Researcher: The target is CbiX, a cobalamin (vitamin B12) biosynthesis protein from Pseudomonadota, or possibly one domain of it: MSSTQKKAVVLFGHGARDPQWAEPMKRLQSILIGQLPNVQVELAFLELMAPSLPDTVDCMAQGGVTHIQVVPIFFGRGGHLKNDFPVIMAELKARHPGLNIEATSAVGQWDAVWQAIANEIVQQV

The starting binder is a nanobody: QLQLVETGGGLVKPGGSLRLSCVVSGFTVRLYAMAWVRQAPGKELEWVSSIFALTGTIYYEDSVKGRFTISTDNAKNTLYLQMSSLKPEDTAVYYCAKAATPGPDSTYTHWGQGTQVTVSS

A model of the two together, with the target as the first chain:
């Protein structure tokens, strides 16, 4: 019997009631789909928009995904990212013991992100 | 295998109290938005209250604020609605539901069977 890794990336954001809040994340999703043709790329949210991170992971596991990288799209490390995100991740790992679920640091901790923002600001002045 | 089972309904006089319970299996209650929704005779479904226990977020419909309290017991995987100062207009079938988001404009993916609350003299 052969085993096949089926990989996914989940772009995880706080969400807001206004659906337009997700538009930048959809833009990023579109870019990643073009750059990662063998990787499923999905959006998930903490509480104010659907789908939630637990629902998204449950659905992907049911669809045969074996490896999930969760990428928190947060600039700051507010209380939700510090306190709530680890609880969600621990529960998902426990519920899906055969699934490889990992998370990156939040994008606001990436120097390359800040360099890109700075470059754009320089162009505007 | 997701299952929500409401209990605790009944007949009560105006001004009385009831506690509704919703025992959940198949998912962990604190990780999802949960709601109580009611349907009075001849009326549409009306959202009553929501909780997202992980973040501590709670909402109430205006007419029940100060009279109803939503809560969870995570060890028992159970959602509650404590109802006090009950009025005849609270008469309805009360449903427990798994919600996409907290608040009045959510969608619901899983429902219990409902429990009847009747408030009359």
């Amino acid at each position: 019997m052969s085993s096949t890794q089926k990989k996914a990336v989940v772009l995880f954001g706080h969400g807001a009631r206004d659906p337009q809040w997700a538009e930048p994340m959809k833009r990023l999703q579109s870019i990643l789909i073009g750059q990662l043709p063998n990787v499923q790329v999905e959006l998930a949210f903490l509480e104010l928009m659907a789908p939630s991170l637990p629902d998204t992971v449950d659905c992907m596991a049911q669809g045969g995904v074996t490896h999930i990288q969760v990428v928190p799209i947060f600039f700051g490390r507010g209380g939700h990212l510090k306190n709530d995100f680890p609880v969600i991740m621990a529960e998902l790992k426990a519920r899906h013991p055969g699934l490889n679920i990992e998370a990156t640091s939040a994008v606001g901790q990436w120097d390359a992100v800040w360099q890109a923002i700075a470059n754009e600001i320089v162009q505007q002045v | 295998q997701l299952q929500l089972v409401e209990t605790g309904g009944g007949l009560v006089k105006p001004g009385g109290s009831l506690r509704l319970s919703c025992v959940v299996s198949g998912f962990t209650v604190r990780l999802y938005a949960m709601a109580w929704v009611r349907q009075a005779p001849g009326k549409e479904l009306e959202w009553v209250s929501s909780i997202f226990a992980l973040t501590g977020t709670i909402y109430y419909e205006d007419s029940v604020k100060g009279r109803f309290t939503i809560s969870t017991d995570n060890a028992k995987n159970t959602l509650y609605l404590q109802m006090s100062s009950l009025k005849p207009e609270d008469t309805a079938v009360y449903y427990c539901a798994k919600a996409a988001t907290p608040g009045p404009d959510s969608t619901y993916t899983h429902w219990g069977q409902g429990t009847q609350v009747t408030v009359s003299s």

Numbering runs sequentially along each chain, with no antibody scheme. What is the site like?

Modeller: Every structure and binding verdict here comes from computation, not experiment. The site combines a target loop, including L46, E47, L48 and M49, with helical surfaces where nonpolar P54, V87 and I88 lie among acidic D55, D58, D84 and E91. The nanobody's CDR1 loop faces the helices, while CDR2 and CDR3 reach both loop and helical residues.

Researcher: The first candidate has the swap T28S in CDR1. How does it compare with the start?

Modeller: The threonine only grazes target E91 and R95. With serine, predicted affinity is about the same, so the start remains the parent sequence, our best so far. S28 still grazes E91, and binder Y59 gains packing against target R17. The lost methyl group seems to matter little.

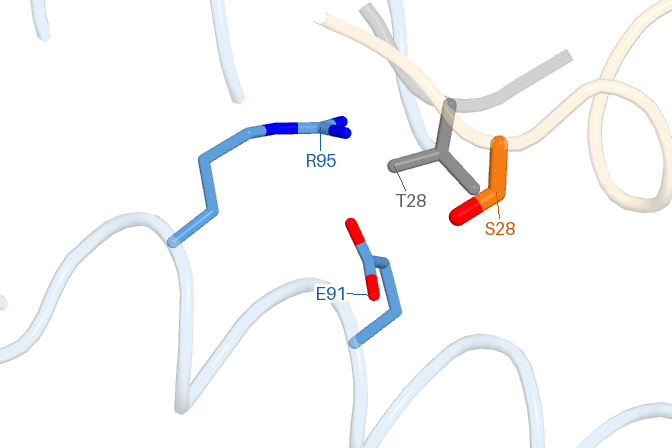
T28S near target E91 and R95, with the old side chain gray, the new one orange and target residues blue. Only one of the repeated predictions is pictured each time, with dashes for its possible hydrogen bonds; the discussion ignores those that don't recur across predictions.

Researcher: What about T28Y, at that same spot beside target E91 and R95?

Modeller: It ranks lower and is dropped. The tyrosine cannot be placed reliably, but since serine is tolerated, the ring may be too bulky here.

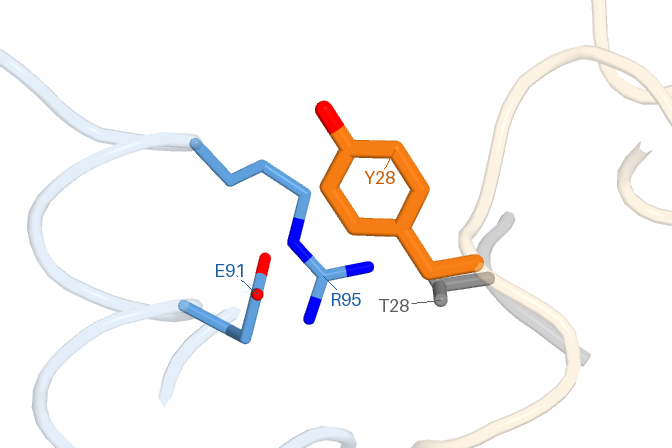
T28Y beside target E91 and R95.

Researcher: Suppose T28S is paired with F52H in CDR2.

Modeller: Binder F52 rests against target L46 and E47. The pair is predicted to stabilize the complex and becomes the parent sequence. H52 packs against E47, and S28 now hydrogen-bonds to target E91. The binder's G26 backbone also bonds to target R95, and its T101 reaches target A50. Polar histidine may suit an acidic neighbour, but with changes this scattered, the benefit could depend on the combination.

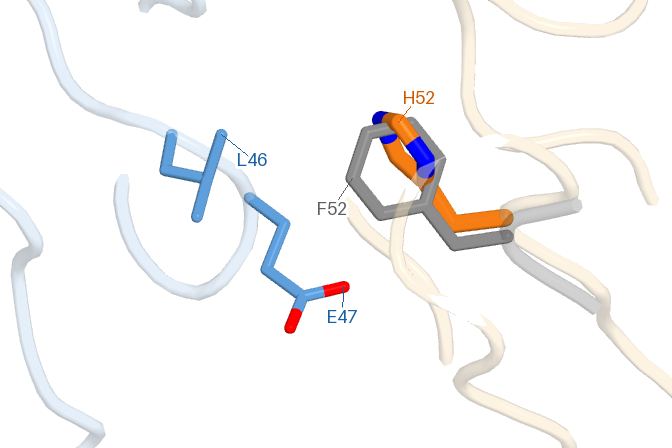
F52H with target L46 and E47.

Researcher: How does L54K in CDR2 fare?

Modeller: The leucine lies against target D84, V87 and I88. Predicted affinity is far lower with lysine, and there is no dependable pose. Although D84 offers an opposite charge, putting lysine against valine and isoleucine probably costs more than it returns.

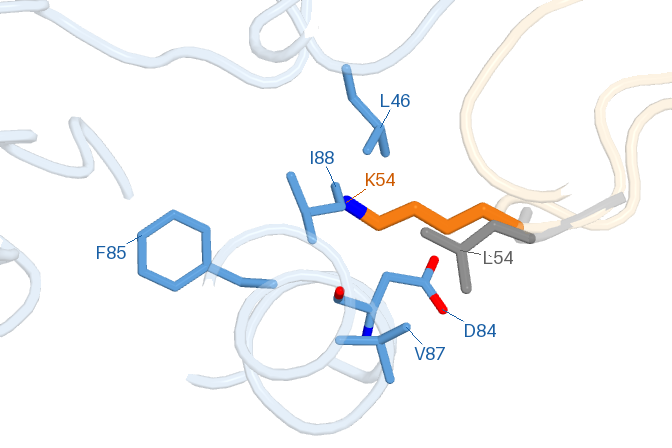
L54K overlaid on the earlier design's pose, with target L46, D84, F85, V87 and I88.

Researcher: And H52Y together with K98N in CDR3?

Modeller: Binder H52 touches target E47, while K98 forms a salt bridge with target D55. This candidate is far inferior by the score, and its geometry is uncertain. Neutral asparagine cannot keep the salt bridge, a plausible cause, though the tyrosine may also contribute.

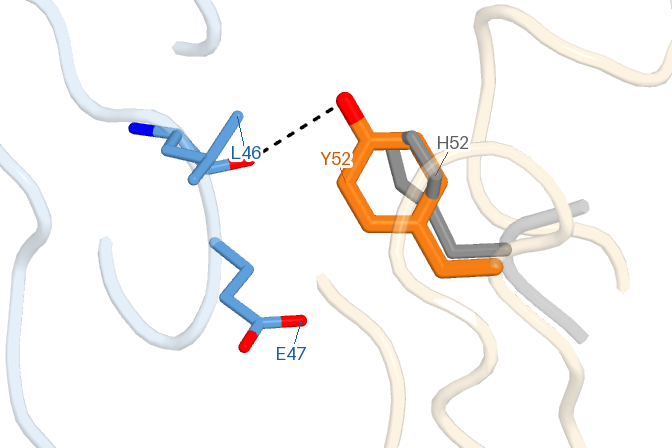
H52Y next to target L46 and E47.

Researcher: What happens with L54T plus T101F in CDR3?

Modeller: Binder L54 covers the patch around target V87 and I88, and T101 sits against target L48, M49 and A50. The swaps are predicted to destabilize the complex greatly. No trustworthy pose emerges. Threonine might cover the patch poorly, or phenylalanine might crowd the loop, and the effects cannot be separated.

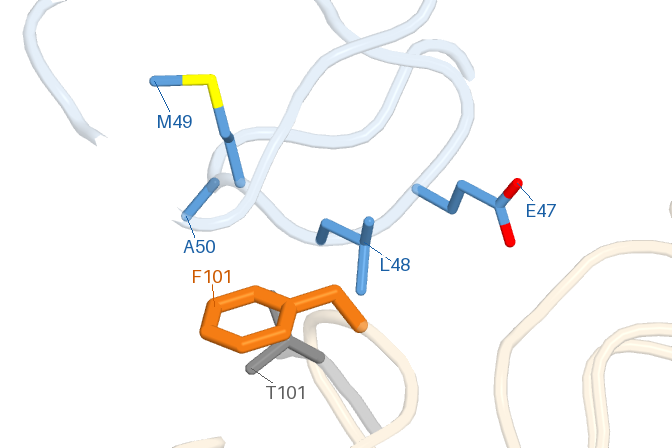
T101F with target E47, L48, M49 and A50.

Researcher: Take H52Y with T55M, both in CDR2.

Modeller: Both existing residues touch target E47. T55 also hydrogen-bonds to it and packs against target L46 and H80. The candidate ranks far lower, with its contacts unresolved. Methionine lacks threonine's hydroxyl, which may matter, but both candidates containing H52Y fare badly, so the tyrosine remains a suspect too.

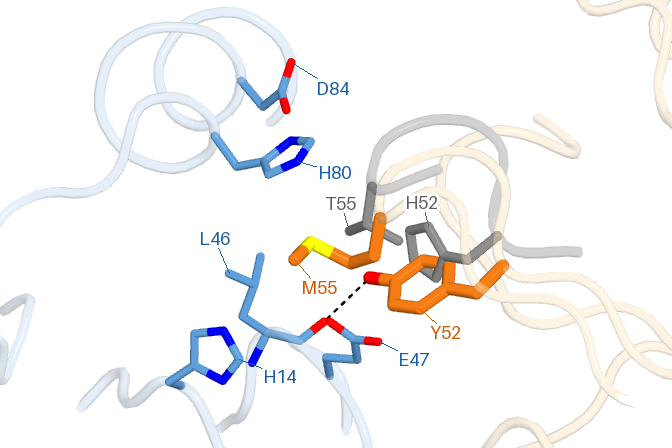
T55M and H52Y among target H14, L46, E47, H80 and D84.

Researcher: Back in CDR1, what does Y32V do?

Modeller: The tyrosine lies against target P54 and D55 and hydrogen-bonds to target D58. Valine gives much lower predicted affinity. Its placement is unclear, but a short, nonpolar side chain presumably gives up both the ring's packing and the hydrogen bond.

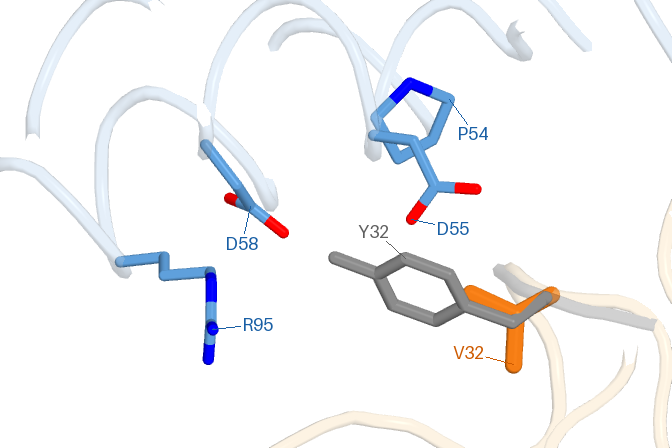
Y32V overlaid on the earlier design's pose, with target P54, D55, D58 and R95.

Researcher: And Y32W, offering a different ring to target P54, D55 and D58?

Modeller: That is far inferior by the score, again without a reliable pose, so Y32 stays. Aromatic character alone appears insufficient. Together with valine, tryptophan suggests that the position needs tyrosine's particular shape, its hydroxyl, or both.

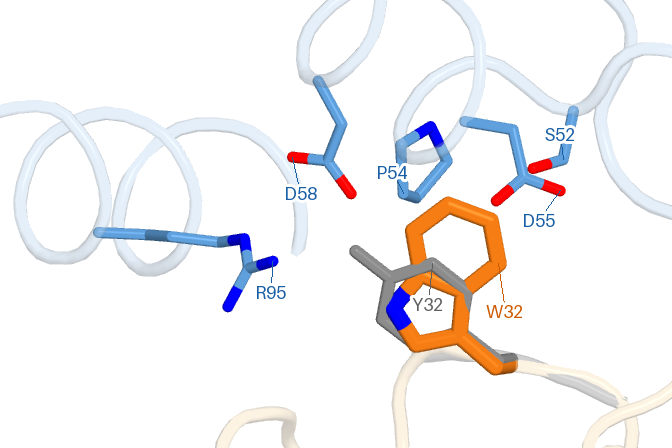
Y32W overlaid on the earlier design's pose, with target S52, P54, D55, D58 and R95.

Researcher: How about A100G and T101Q in CDR3?

Modeller: Binder A100 just brushes target A50, while T101 packs along target L48, M49 and A50. The pair ranks lower than the parent sequence. G100 lightly touches target M49, A50, S52 and D55. Q101 keeps M49 and hydrogen-bonds to the A50 backbone, but no longer packs against L48 or A50. Lost packing or glycine's flexibility may outweigh the new bond.

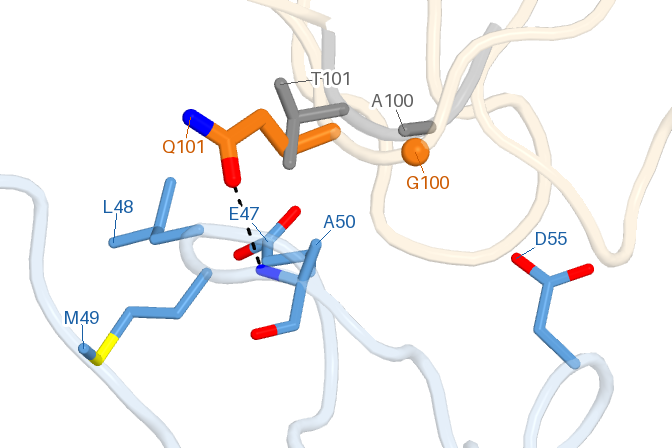
T101Q and A100G with target E47, L48, M49, A50 and D55.

Researcher: One position along, what does P102K give?

Modeller: The proline makes only faint contact with target E47. Lysine is predicted to destabilize the complex severely. It has no well-defined pose, so contacts cannot explain the result, but a nearby acid is evidently not enough to favor a positive charge.

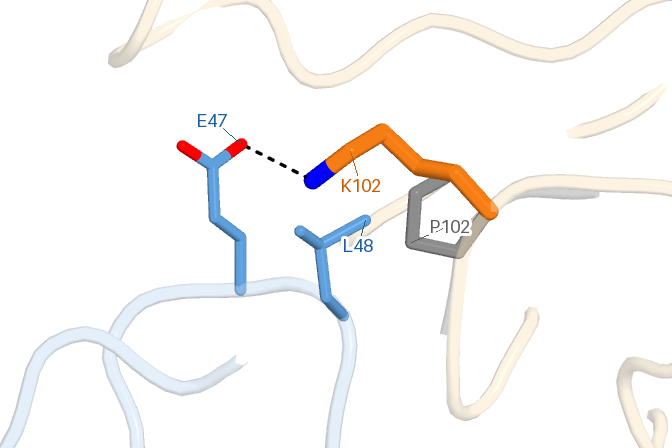
P102K near target E47 and L48.

Researcher: Consider R30Y with L31D in CDR1.

Modeller: Binder R30 makes a salt bridge to target E91, and L31 packs against target I88 and E91. Predicted affinity is far lower, and the parent sequence stands. The new arrangement is uncertain, but removing a positive charge and adding a negative one beside E91 probably creates repulsion, while leucine's nonpolar surface is also lost. Neither swap can be blamed alone.

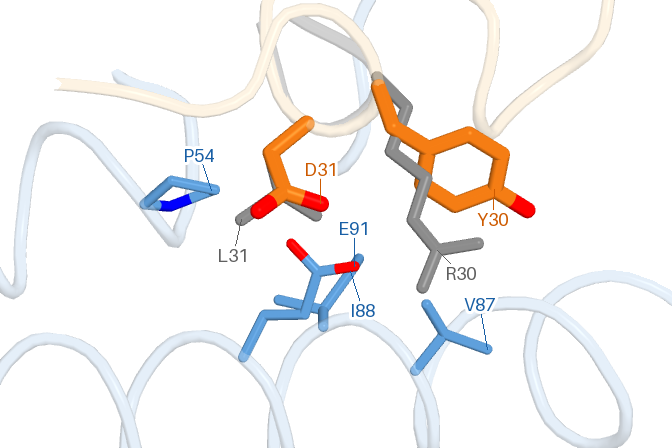
L31D and R30Y overlaid on the earlier design's pose, with target P54, V87, I88 and E91.

Researcher: What about P102V, replacing the proline that skims target E47?

Modeller: It ranks far higher and joins the parent sequence. V102 packs against E47, and their backbones form a hydrogen bond. Binder T57 also gains packing with E47, and binder Y32 regains a hydrogen bond to target R95 that is present in the start. Proline lacks a backbone NH, so supplying one likely helps. Lysine has that NH too, however, which suggests that valine's compact, branched side chain matters as well.

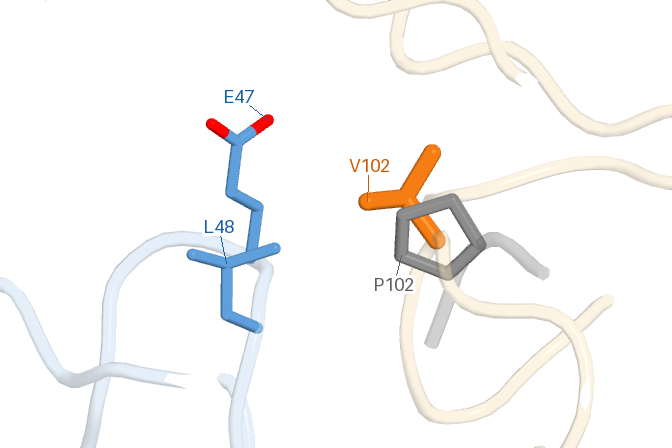
P102V near target E47 and L48.

Researcher: How does L31I compare in CDR1?

Modeller: The leucine now contacts target P54, I88 and E91. Isoleucine is superior by the score and is carried forward. It keeps those partners and adds target L92, so branching closer to the backbone seems to fit this helical surface better.

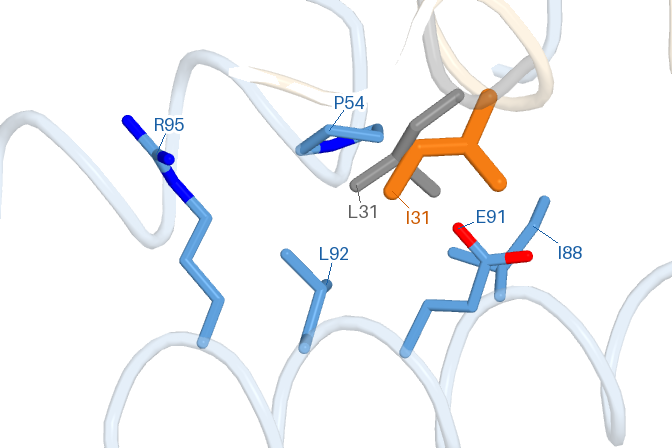
L31I among target P54, I88, E91, L92 and R95.

Researcher: And H52F, putting the starting residue back?

Modeller: The histidine leans on target E47. Predicted affinity is essentially unchanged, so the parent sequence keeps H52. F52 touches both target L46 and E47, and binder D105 gains a salt bridge to target R17, yet these additions bring no clear advantage. Histidine appears dispensable in this background.

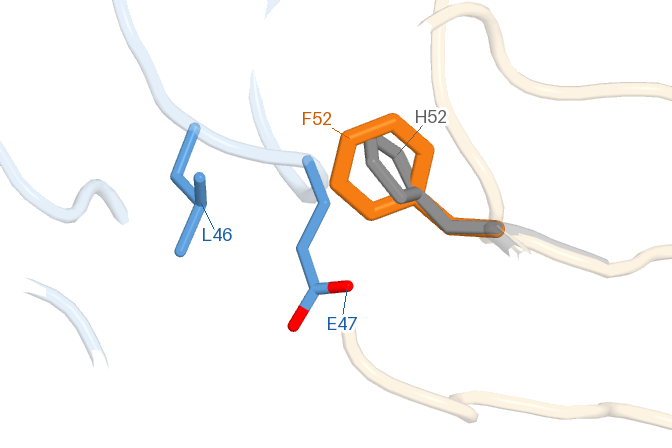
H52F beside target L46 and E47.

Researcher: Which candidate is best overall?

Modeller: The one carrying T28S, L31I, F52H and P102V. It ranks far higher than the start, and its interface is predicted with confidence.

Its sequence is: QLQLVETGGGLVKPGGSLRLSCVVSGFSVRIYAMAWVRQAPGKELEWVSSIHALTGTIYYEDSVKGRFTISTDNAKNTLYLQMSSLKPEDTAVYYCAKAATVGPDSTYTHWGQGTQVTVSS

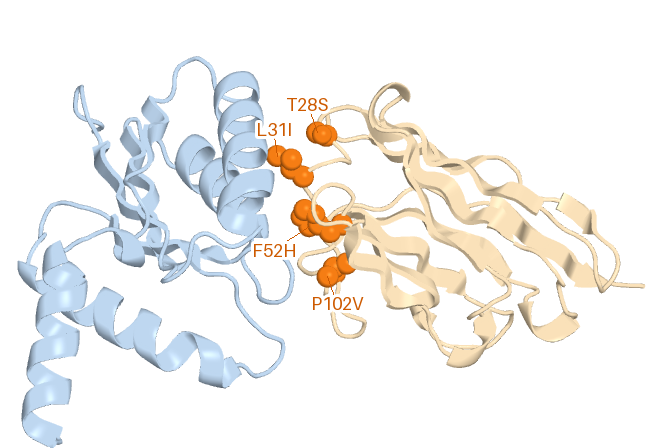
The whole final complex, with the target pale blue, the binder pale orange and side chains that differ from the start as orange spheres.

Researcher: So what does this target want from a binder?

Modeller: Against the helices, the predictions favor well-fitted nonpolar side chains: isoleucine at binder position 31, reaching target I88 and L92, and leucine at 54, covering target V87 and I88. They favor tyrosine at 32, hydrogen-bonded to target D58 and R95. Binder R30 and K98 supply salt bridges to target E91 and D55, although their individual worth is not isolated.

Along the target loop, the predictions favor surrounding E47. Valine at binder position 102 is the clearest preference, offering compact packing and a backbone hydrogen bond. Binder T55 and T57 add hydrogen bonds to that glutamate, and T101 covers the neighbouring stretch, though no swap tests these threonines alone. Binder position 52 accepts histidine or phenylalanine, and 28 suits a small serine or threonine.

The predictions argue against tyrosine at binder position 28, valine or tryptophan at 32, and lysine at 54 or 102, and more tentatively against an acid at 31. Acidic as this site is, they favor close fit and hydrogen bonding over added positive charge.